Designing a minibinder for pleckstrin homology-like domain family A member 2

A phenylalanine sits in a loop of our target, pleckstrin homology-like domain family A member 2, with leucines close by and strands bearing charged and aromatic side chains alongside. Facing this site is a helical minibinder of 92 residues. The complexes we discuss are computer models, and the binding outcomes are predictions drawn from them, not measurements.

Target sequence: MKSPDEVLREGELEKRSDSLFQLWKKKRGVLTSDRLSLFPASPRARPKELRFHSILKVDCVERTGKYVYFTIVTTDHKEIDFRCAGESCWNAAIALALIDFQNRRALQDFRSRQERTAPAALAAPAEAAEAAVAAAASEPSGPSPQPKPRTP

Starting binder: GKSFIDIQAEVLLEVLEELEKEGLEGSKLAEVLLKKFVEKLSKKVPGVEKYKEVKELKAILKEYENSPYLSSRYIRNLRKSAKKEVKKIESQ

Predicted structure:
């Protein structure tokens, strides 16, 4: 992940449509460090971008033998429903990318506050930022990010 | 006049209210909903059970048949979508 445009994951998933019957529509997903892009099957339709800046969390709603159902919750509390093949791990990939994005944003915000509050003596933002990043990233070293044993 | 989608939303909401009054919920509601919806809609639009939307609704309800959570969530959202479409008609 050296470039913000580097593709972290690409493949098929389905998004629940906004139509009356809310049918599942196939999309080609492209995940990068700051967004999930959804390409429709039709070449005439514009891709939709879900920028991590506007995403609060990824919830896993239920697993069946065929699909994993998950929901992206936006910062304005809209819910966008997805499903994917269980082996594709789209829910986990998006959640991890989102956490990484949020950690980078927290580091940037901390540095900005340090610059405002201590102009001459400049605080050591790297030390505080390292603590914030380490706290947010503590899970990758231990347990599996997959919540597989939790099923309804 | 009313569009086909408006007719579908009105019929759907009518059926959902009838089945709710009977106390049907979850998977049972979903099962009876499809039968009643097609029955009422076919009286207004001949050959409707062959329509892609009806076939896709049947497929979704069958996919959720063993998940009361997914069934209930879908029915709740379906009711919301139907109410939204009917309100567009009434605001006119």
């Amino acid at each position: 992940m050296k470039s913000p445009d580097e593709v972290l994951r690409e493949g098929e998933l389905e998004k629940r449509s906004d139509s009356l019957f809310q049918l599942w529509k196939k999309k080609r997903g492209v995940l990068t460090s700051d967004r999930l892009s959804l390409f429709p099957a039709s070449p005439r339709a514009r891709p939709k971008e879900l920028r991590f800046h506007s995403i609060l969390k990824v919830d896993c709603v239920e697993r069946t033998g065929k699909y994993v159902y998950f929901t992206i919750v936006t910062t304005d509390h809209k819910e966008i429903d997805f499903r994917c093949a269980g082996e594709s791990c789209w829910n986990a990939a998006i959640a991890l990318a989102l956490i990484d994005f949020q950690n980078r944003r927290a580091l940037q915000d901390f540095r900005s506050r340090q610059e405002r509050t201590a102009p001459a003596a400049l605080a050591a933002p790297a030390e505080a930022a390292e603590a914030a990043v380490a706290a947010a990233a503590s899970e990758p070293s231990g347990p599996s990010p997959q919540p597989k044993p939790r099923t309804p | 006049g009313k569009s086909f989608i408006d007719i579908q939303a009105e019929v759907l909401l009518e059926v959902l209210e009838e089945l709710e009054k009977e106390g049907l919920e979850g998977s049972k509601l979903a099962e009876v909903l499809l039968k009643k919806f097609v029955e009422k809609l076919s009286k207004k639009v001949p050959g409707v059970e062959k329509y892609k939307e009806v076939k896709e609704l049947k497929a979704i309800l069958k996919e959720y048949e063993n998940s009361p959570y997914l069934s209930s969530r879908y029915i709740r959202n379906l009711r919301k979508s139907a109410k939204k479409e009917v309100k567009k008609i009434e605001s006119q």

The phenylalanine is target Phe21. Mutations are always in the binder, and each candidate is made from the running best and compared with it, beginning with the starting design.

Q: Binder Glu63 lies against target Tyr67, hydrogen-bonds to target Tyr69 and forms a salt bridge with target Arg83. Binder Leu70 rests on target Glu62 and Tyr69. Is alanine in place of both Glu63 and Leu70 likely to harm binding?

A: Yes, the predicted harm is large. The model cannot place this candidate reliably, but alanine presumably offers too little to replace either the charge pairing or the packing.

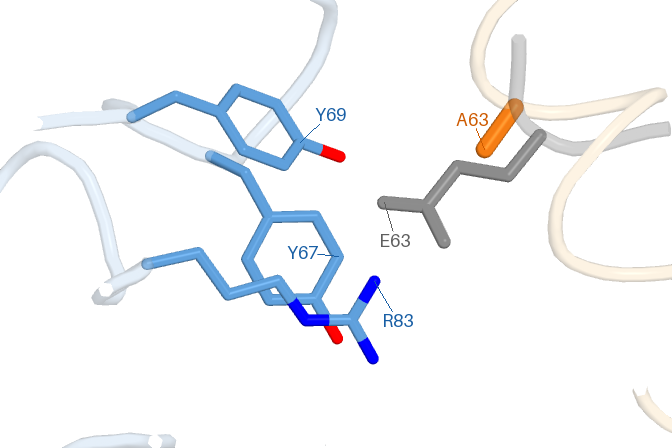
Alanine in place of Glu63, near target Tyr67, Tyr69 and Arg83, with the old side chain gray, the new one orange and target residues blue. Here and below, any dashes link polar atoms that lie close in one sampled model; some don't hold up in repeat predictions, and the text doesn't count them.

Q: Binder Leu12 touches target Leu20, and Ser67, in a binder loop, hydrogen-bonds to target Glu62. With isoleucine in place of Leu12 and asparagine in place of Ser67, should we expect better or worse binding?

A: Neither; the prediction is about the same, and we keep the starting design. Ile12 reaches target Leu20 and Phe21, Asn67 retains the hydrogen bond, and binder Leu78 gains contact with target Leu20. Similar side chains seem to do similar jobs.

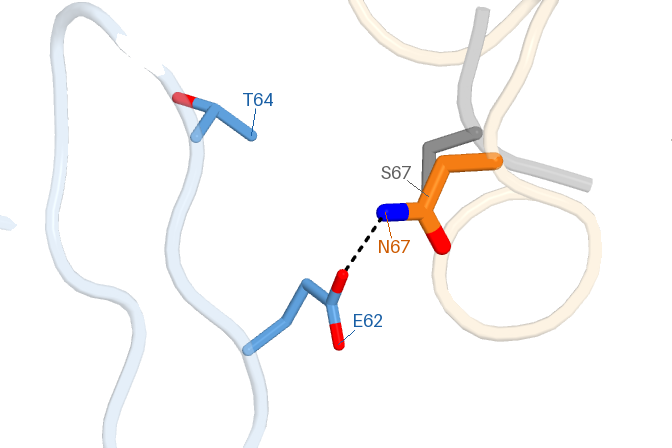
Asparagine in place of Ser67, near target Glu62 and Thr64.

Q: Binder Leu57 and Leu78 meet target Phe21 from the third and fourth helices. Is glycine in place of Leu57, with aspartate in place of Leu78, a favourable change?

A: No, it is predicted to be highly unfavourable, and no dependable complex emerges. Glycine removes a side chain and can loosen a helix, while aspartate brings charge toward a nonpolar ring. Either could spoil the fit.

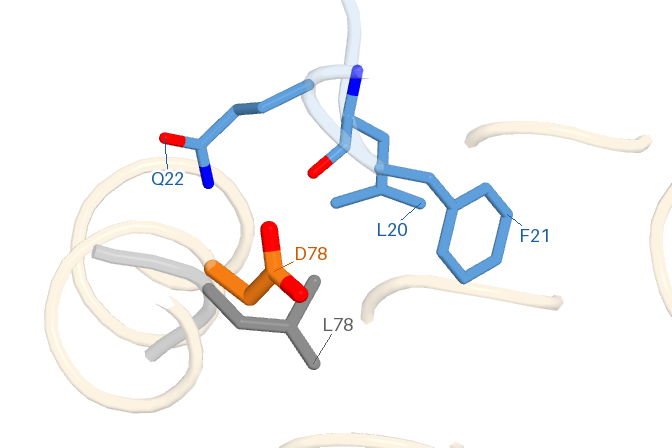
Aspartate in place of Leu78, overlaid on the earlier design's pose, near target Leu20, Phe21 and Gln22.

Q: Binder Ala9 touches target Leu20, while Leu70 lies on target Glu62 and Tyr69. How would binding shift with methionine in place of Ala9 and tryptophan in place of Leu70?

A: It is predicted to weaken. Both positions keep their partners, and Trp70 adds target Arg16, Val61 and a hydrogen bond to target Glu62. Target Leu20 loses binder Ile5 but gains binder Leu78. These mostly richer contacts do not explain the decline.

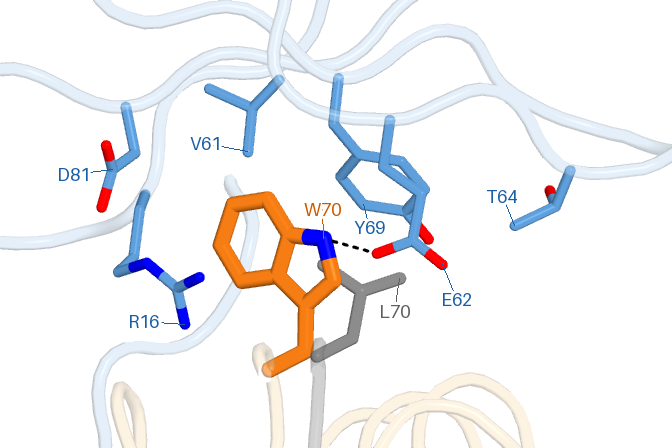
Tryptophan in place of Leu70, near target Arg16, Val61, Glu62 and Tyr69.

Q: Take serine in place of Ala9, which touches target Leu20, and lysine in place of Glu63, the partner of target Arg83. Better binder, worse binder, or equivalent?

A: A far worse binder in the prediction, with no trustworthy placement. Lysine would face arginine with a like charge, a plausible cause, though the polar serine may contribute.

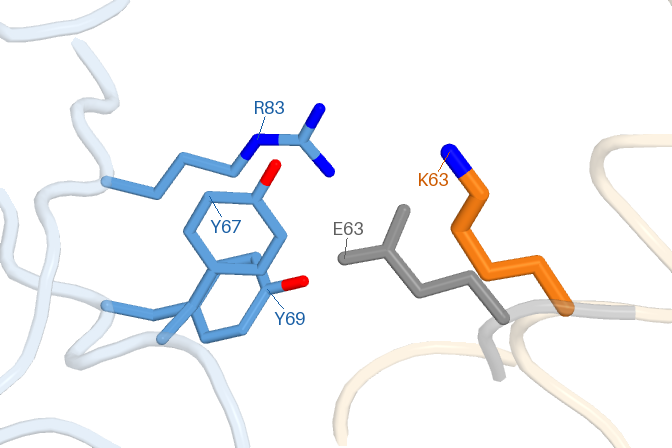
Lysine in place of Glu63, near target Tyr67, Tyr69 and Arg83.

Q: The binder has its own Tyr69, which leans on target Val61. Is leucine in place of that Tyr69, with valine in place of Glu63 opposite target Arg83, likely to be harmful?

A: Yes, predicted binding falls steeply, and the arrangement is uncertain. Valine cannot supply glutamate's salt bridge or hydrogen bond, and losing the binder's aromatic ring may matter too.

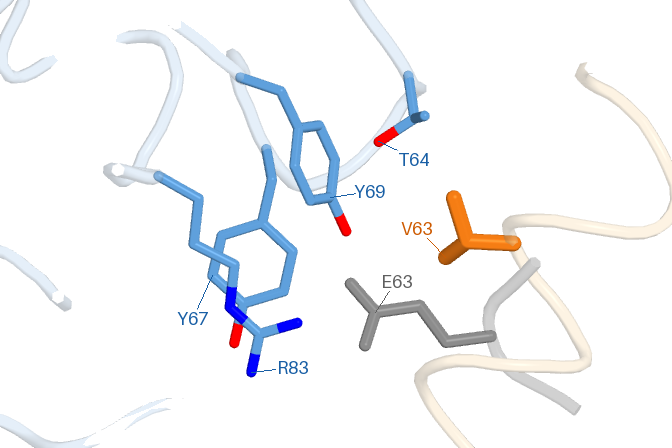
Valine in place of Glu63, near target Thr64, Tyr67, Tyr69 and Arg83.

Q: Binder Phe37, in the second helix, contacts target Phe21, and Ser67 bonds to target Glu62. Would tyrosine in place of Phe37 and threonine in place of Ser67 bind better or worse?

A: Neither; computed binding is about level, so we leave both behind. Tyr37 still meets target Phe21, and Thr67 touches target Glu62 without the hydrogen bond. Binder Glu63 takes over from binder Tyr64 in bonding to target Trp24. The serine's bond appears dispensable here.

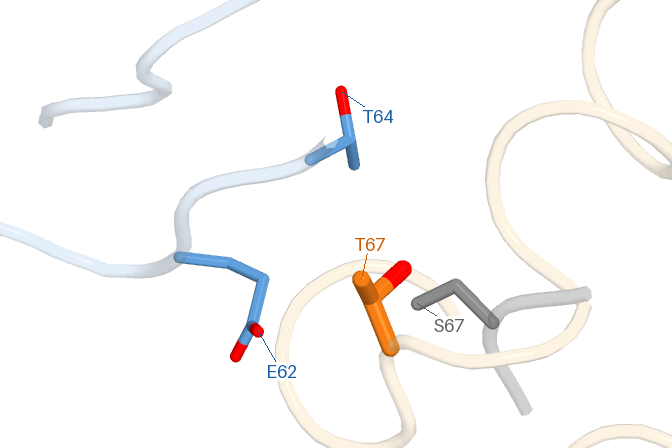
Threonine in place of Ser67, near target Glu62 and Thr64.

Q: In the fourth helix, binder Asn77 only grazes target Gln22 and Asp81, and Ala82 just brushes target Leu20. Is isoleucine in place of both Asn77 and Ala82 favourable?

A: No, the prediction is much poorer, without a reliable pose. Such faint original contacts explain little, although there may be no room for bulky, branched side chains.

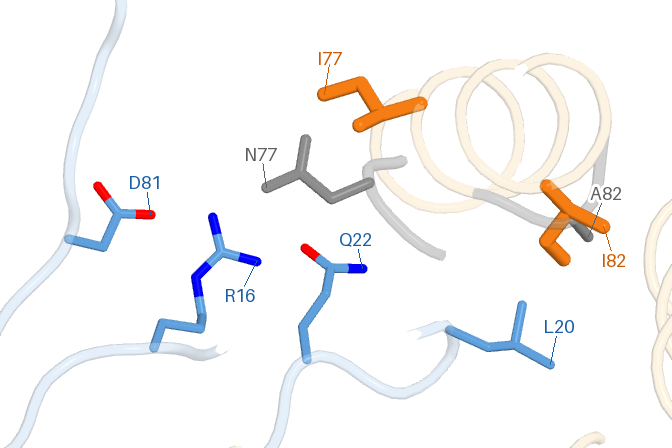
Isoleucine in place of Asn77 and Ala82, overlaid on the earlier design's pose, near target Arg16, Leu20, Gln22 and Asp81.

Q: Binder Arg73 forms salt bridges with target Glu79 and Asp81, close to the like charge of target Arg16. Binder Tyr74 touches target Phe21 and Gln22, hydrogen-bonding to the former's backbone. How would binding shift with tyrosine in place of Arg73 and methionine in place of Tyr74?

A: It is expected to weaken greatly, and the model settles on no clear complex. Losing the salt bridges and backbone bond probably outweighs any relief from repulsion.

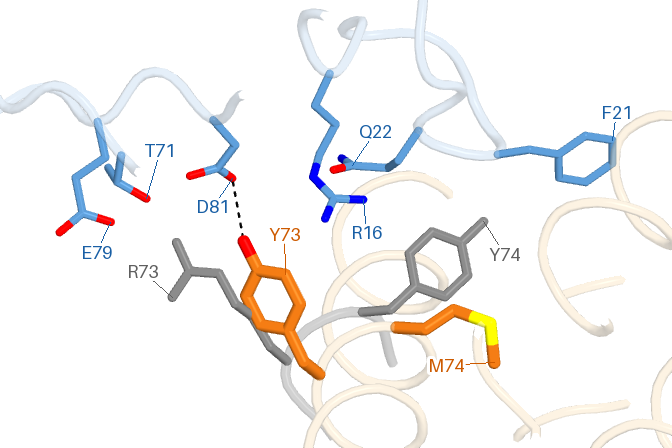
Tyrosine in place of Arg73 and methionine in place of Tyr74, near target Arg16, Phe21, Glu79 and Asp81.

Q: Consider lysine in place of Glu53, which lies against target Phe21, and glutamate in place of Leu70, beside target Glu62 and Tyr69. Better, worse, or equivalent?

A: Far worse, as modelled. Lys53 leaves target Phe21 and only skims target Leu23. Glu70 gains a salt bridge to target Arg16 but sits near negatively charged target Glu62. Repulsion and lost packing may both count.

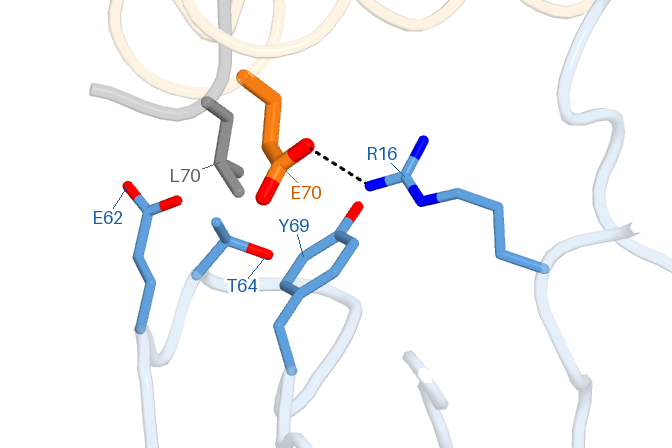
Glutamate in place of Leu70, near target Arg16, Glu62, Thr64 and Tyr69.

Q: Binder Leu70 rests on target Glu62 and Tyr69, and Ser81 on target Leu20. Is lysine in place of Leu70, with alanine in place of Ser81, likely to be harmful?

A: Yes, the computed loss is large. Lys70 forms a salt bridge with target Glu62 but no longer covers target Tyr69. Ala81 keeps target Leu20, binder Ala9 loses it, and binder Tyr64 drops its bond to target Trp24. The new charge pair apparently cannot repay these losses.

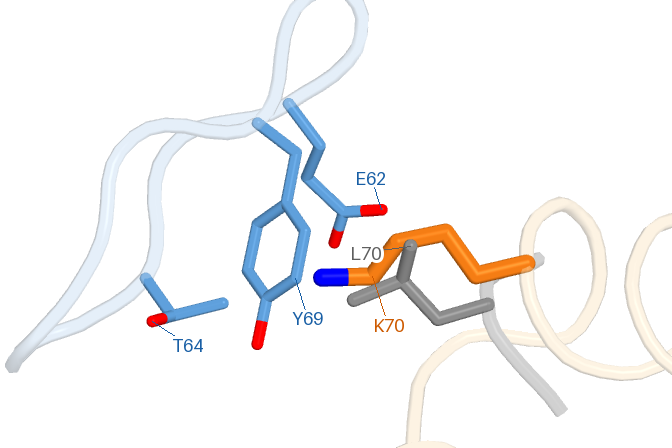
Lysine in place of Leu70, near target Glu62, Thr64 and Tyr69.

Q: Binder Ile60 touches target Leu23, and Arg73 pairs with target Glu79 and Asp81. Would a candidate with tryptophan in place of Ile60 and asparagine in place of Arg73 bind better or worse?

A: Worse; predicted binding drops sharply, leaving the placement unresolved. Short, neutral asparagine cannot make those salt bridges, and tryptophan may be an awkward fit.

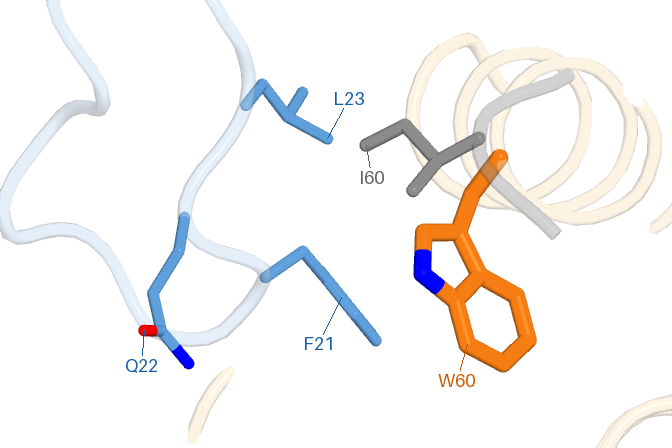
Tryptophan in place of Ile60, overlaid on the earlier design's pose, near target Phe21, Gln22 and Leu23.

Q: In the third helix, binder Val54 makes no lasting target contact, while Leu57 meets target Phe21. Is isoleucine in place of Val54, with phenylalanine in place of Leu57, favourable?

A: Yes, it is predicted to be favourable, and this becomes the running best. Both new side chains press against target Phe21, though binder Tyr64 loses its bond to target Trp24. Together, the larger nonpolar groups probably enclose the phenylalanine more fully.

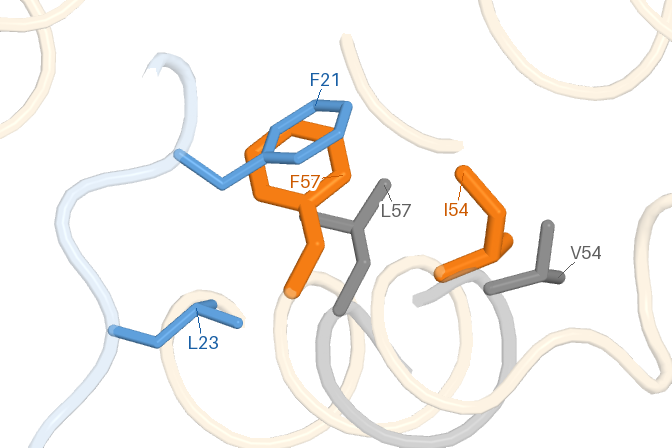
Isoleucine in place of Val54 and phenylalanine in place of Leu57, near target Phe21 and Leu23.

Q: Binder Ile54 now contacts target Phe21, and Ala82 scarcely reaches target Leu20. How would binding shift with threonine in place of Ile54 and valine in place of Ala82?

A: The model predicts a large weakening and offers no firm pose. Threonine may make the pocket too polar, or valine may crowd a position suited to alanine.

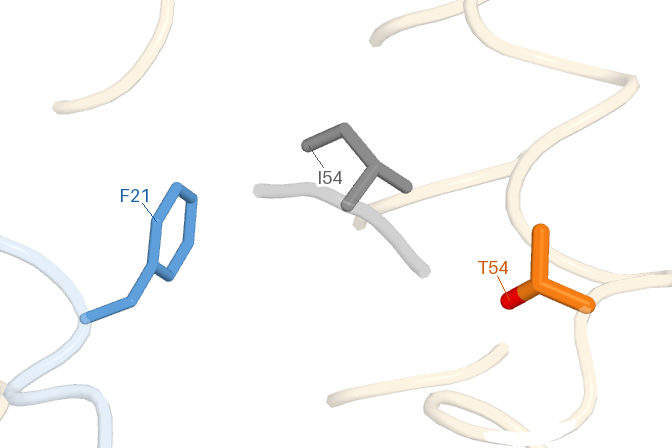
Threonine in place of Ile54, overlaid on the earlier design's pose, near target Phe21.

Q: In the running best, Ile60 lies against target Leu23 and Trp24, and binder Tyr69 merely brushes target Glu62. Evaluate glutamate in place of Ile60 with lysine in place of Tyr69: better, worse, or equivalent?

A: A better binder by prediction, and the new running best. Glu60 forms a salt bridge with target Arg16 and a hydrogen bond with target Trp24. Lys69 lies along target Val61 and bonds to its backbone. Binder Tyr64 regains its bond to target Trp24, and binder Asn77 bonds to target Asp81. This polar network plausibly outweighs the lost contacts of binder Ile5 with target Leu20 and binder Ser81 with target Gln22.

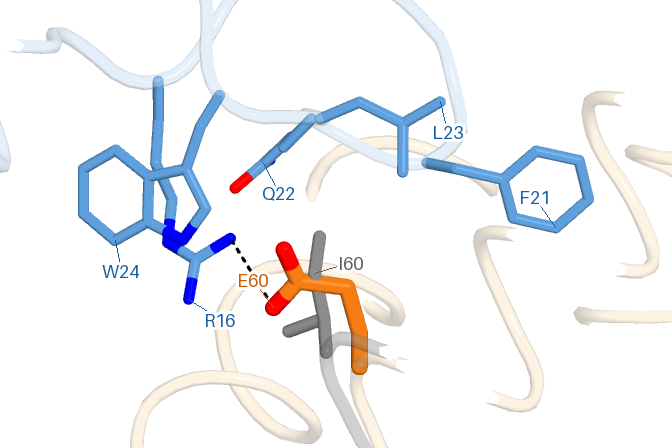
Glutamate in place of Ile60, near target Arg16, Leu23 and Trp24.

Q: Binder Glu53 flanks target Phe21, and Glu60 engages target Arg16 and Trp24. Is alanine in place of Glu53, with tryptophan in place of Glu60, likely to be harmful?

A: Yes, severely so in the prediction. Ala53 hardly reaches target Phe21 or Leu23. Trp60 lies on target Leu23 and Trp24 without glutamate's salt bridge or hydrogen bond. Added bulk seems poor compensation for what the two glutamates provide.

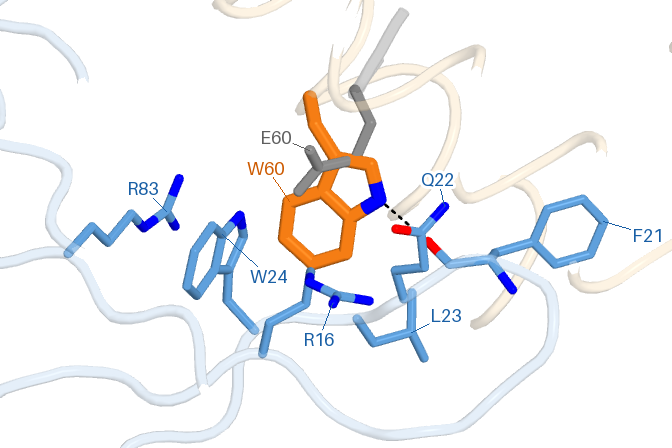
Tryptophan in place of Glu60, near target Arg16, Leu23 and Trp24.

Q: Binder Tyr74 now rests on target Arg16 and bonds to the backbone of target Phe21, while binder Arg76 pairs with target Glu79. Would leucine in place of both Tyr74 and Arg76 bind better or worse?

A: Much worse, the model predicts, so the running best stands. Leu74 makes only glancing contacts, Leu76 makes no steady ones, and binder Asn77 loses a backbone bond to target Gln22. Leucine's inability to form polar interactions is the likely reason.

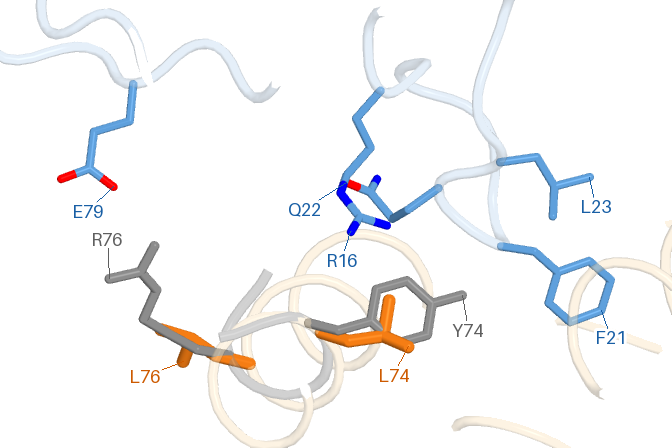
Leucine in place of Tyr74 and Arg76, near target Arg16, Phe21, Gln22 and Glu79.

The best design overall carries isoleucine in place of Val54, phenylalanine in place of Leu57, glutamate in place of Ile60 and lysine in place of Tyr69. It is predicted to bind far better than the start, and its interface is modelled with confidence.

Final binder: GKSFIDIQAEVLLEVLEELEKEGLEGSKLAEVLLKKFVEKLSKKVPGVEKYKEIKEFKAELKEYENSPKLSSRYIRNLRKSAKKEVKKIESQ

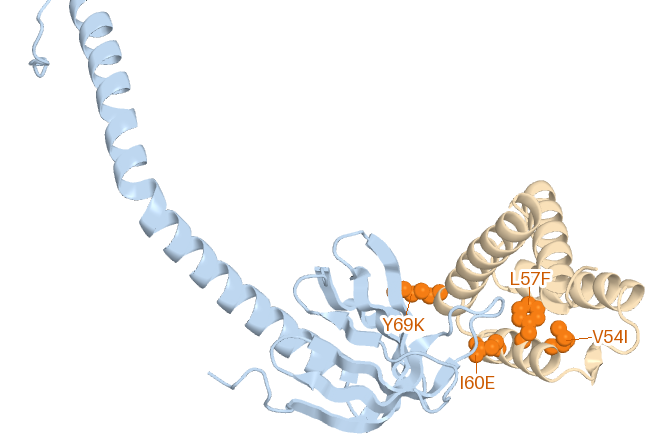
The whole final complex, with the target pale blue, the binder pale orange and the side chains that differ from the start as orange spheres.

So what does this target want? Around target Phe21, the predictions favour a close, largely nonpolar enclosure that includes binder Phe37, Ile54, Phe57 and Leu78, with Glu53 alongside. Binder Ala9, Leu12 and Ser81 cover target Leu20.

Along the strands, they favour matched charges and hydrogen bonds: binder Glu60 for target Arg16 and Trp24, binder Glu63 for target Arg83, binder Arg73 for target Glu79 and Asp81, and binder Arg76 for target Glu79. Binder Lys69 and Tyr74 bond to the target's backbone, and binder Leu70 supplies moderate nonpolar bulk against target Tyr69.

Conservative mutations appear tolerated at binder positions 12, 37 and 67. The predictions discourage shrinking the nonpolar pocket or making it polar, removing charge partners, enlarging binder Ala82, and putting a tiny, very large or charged residue at binder position 70. Since every candidate changes two residues together, each single-position preference remains an inference.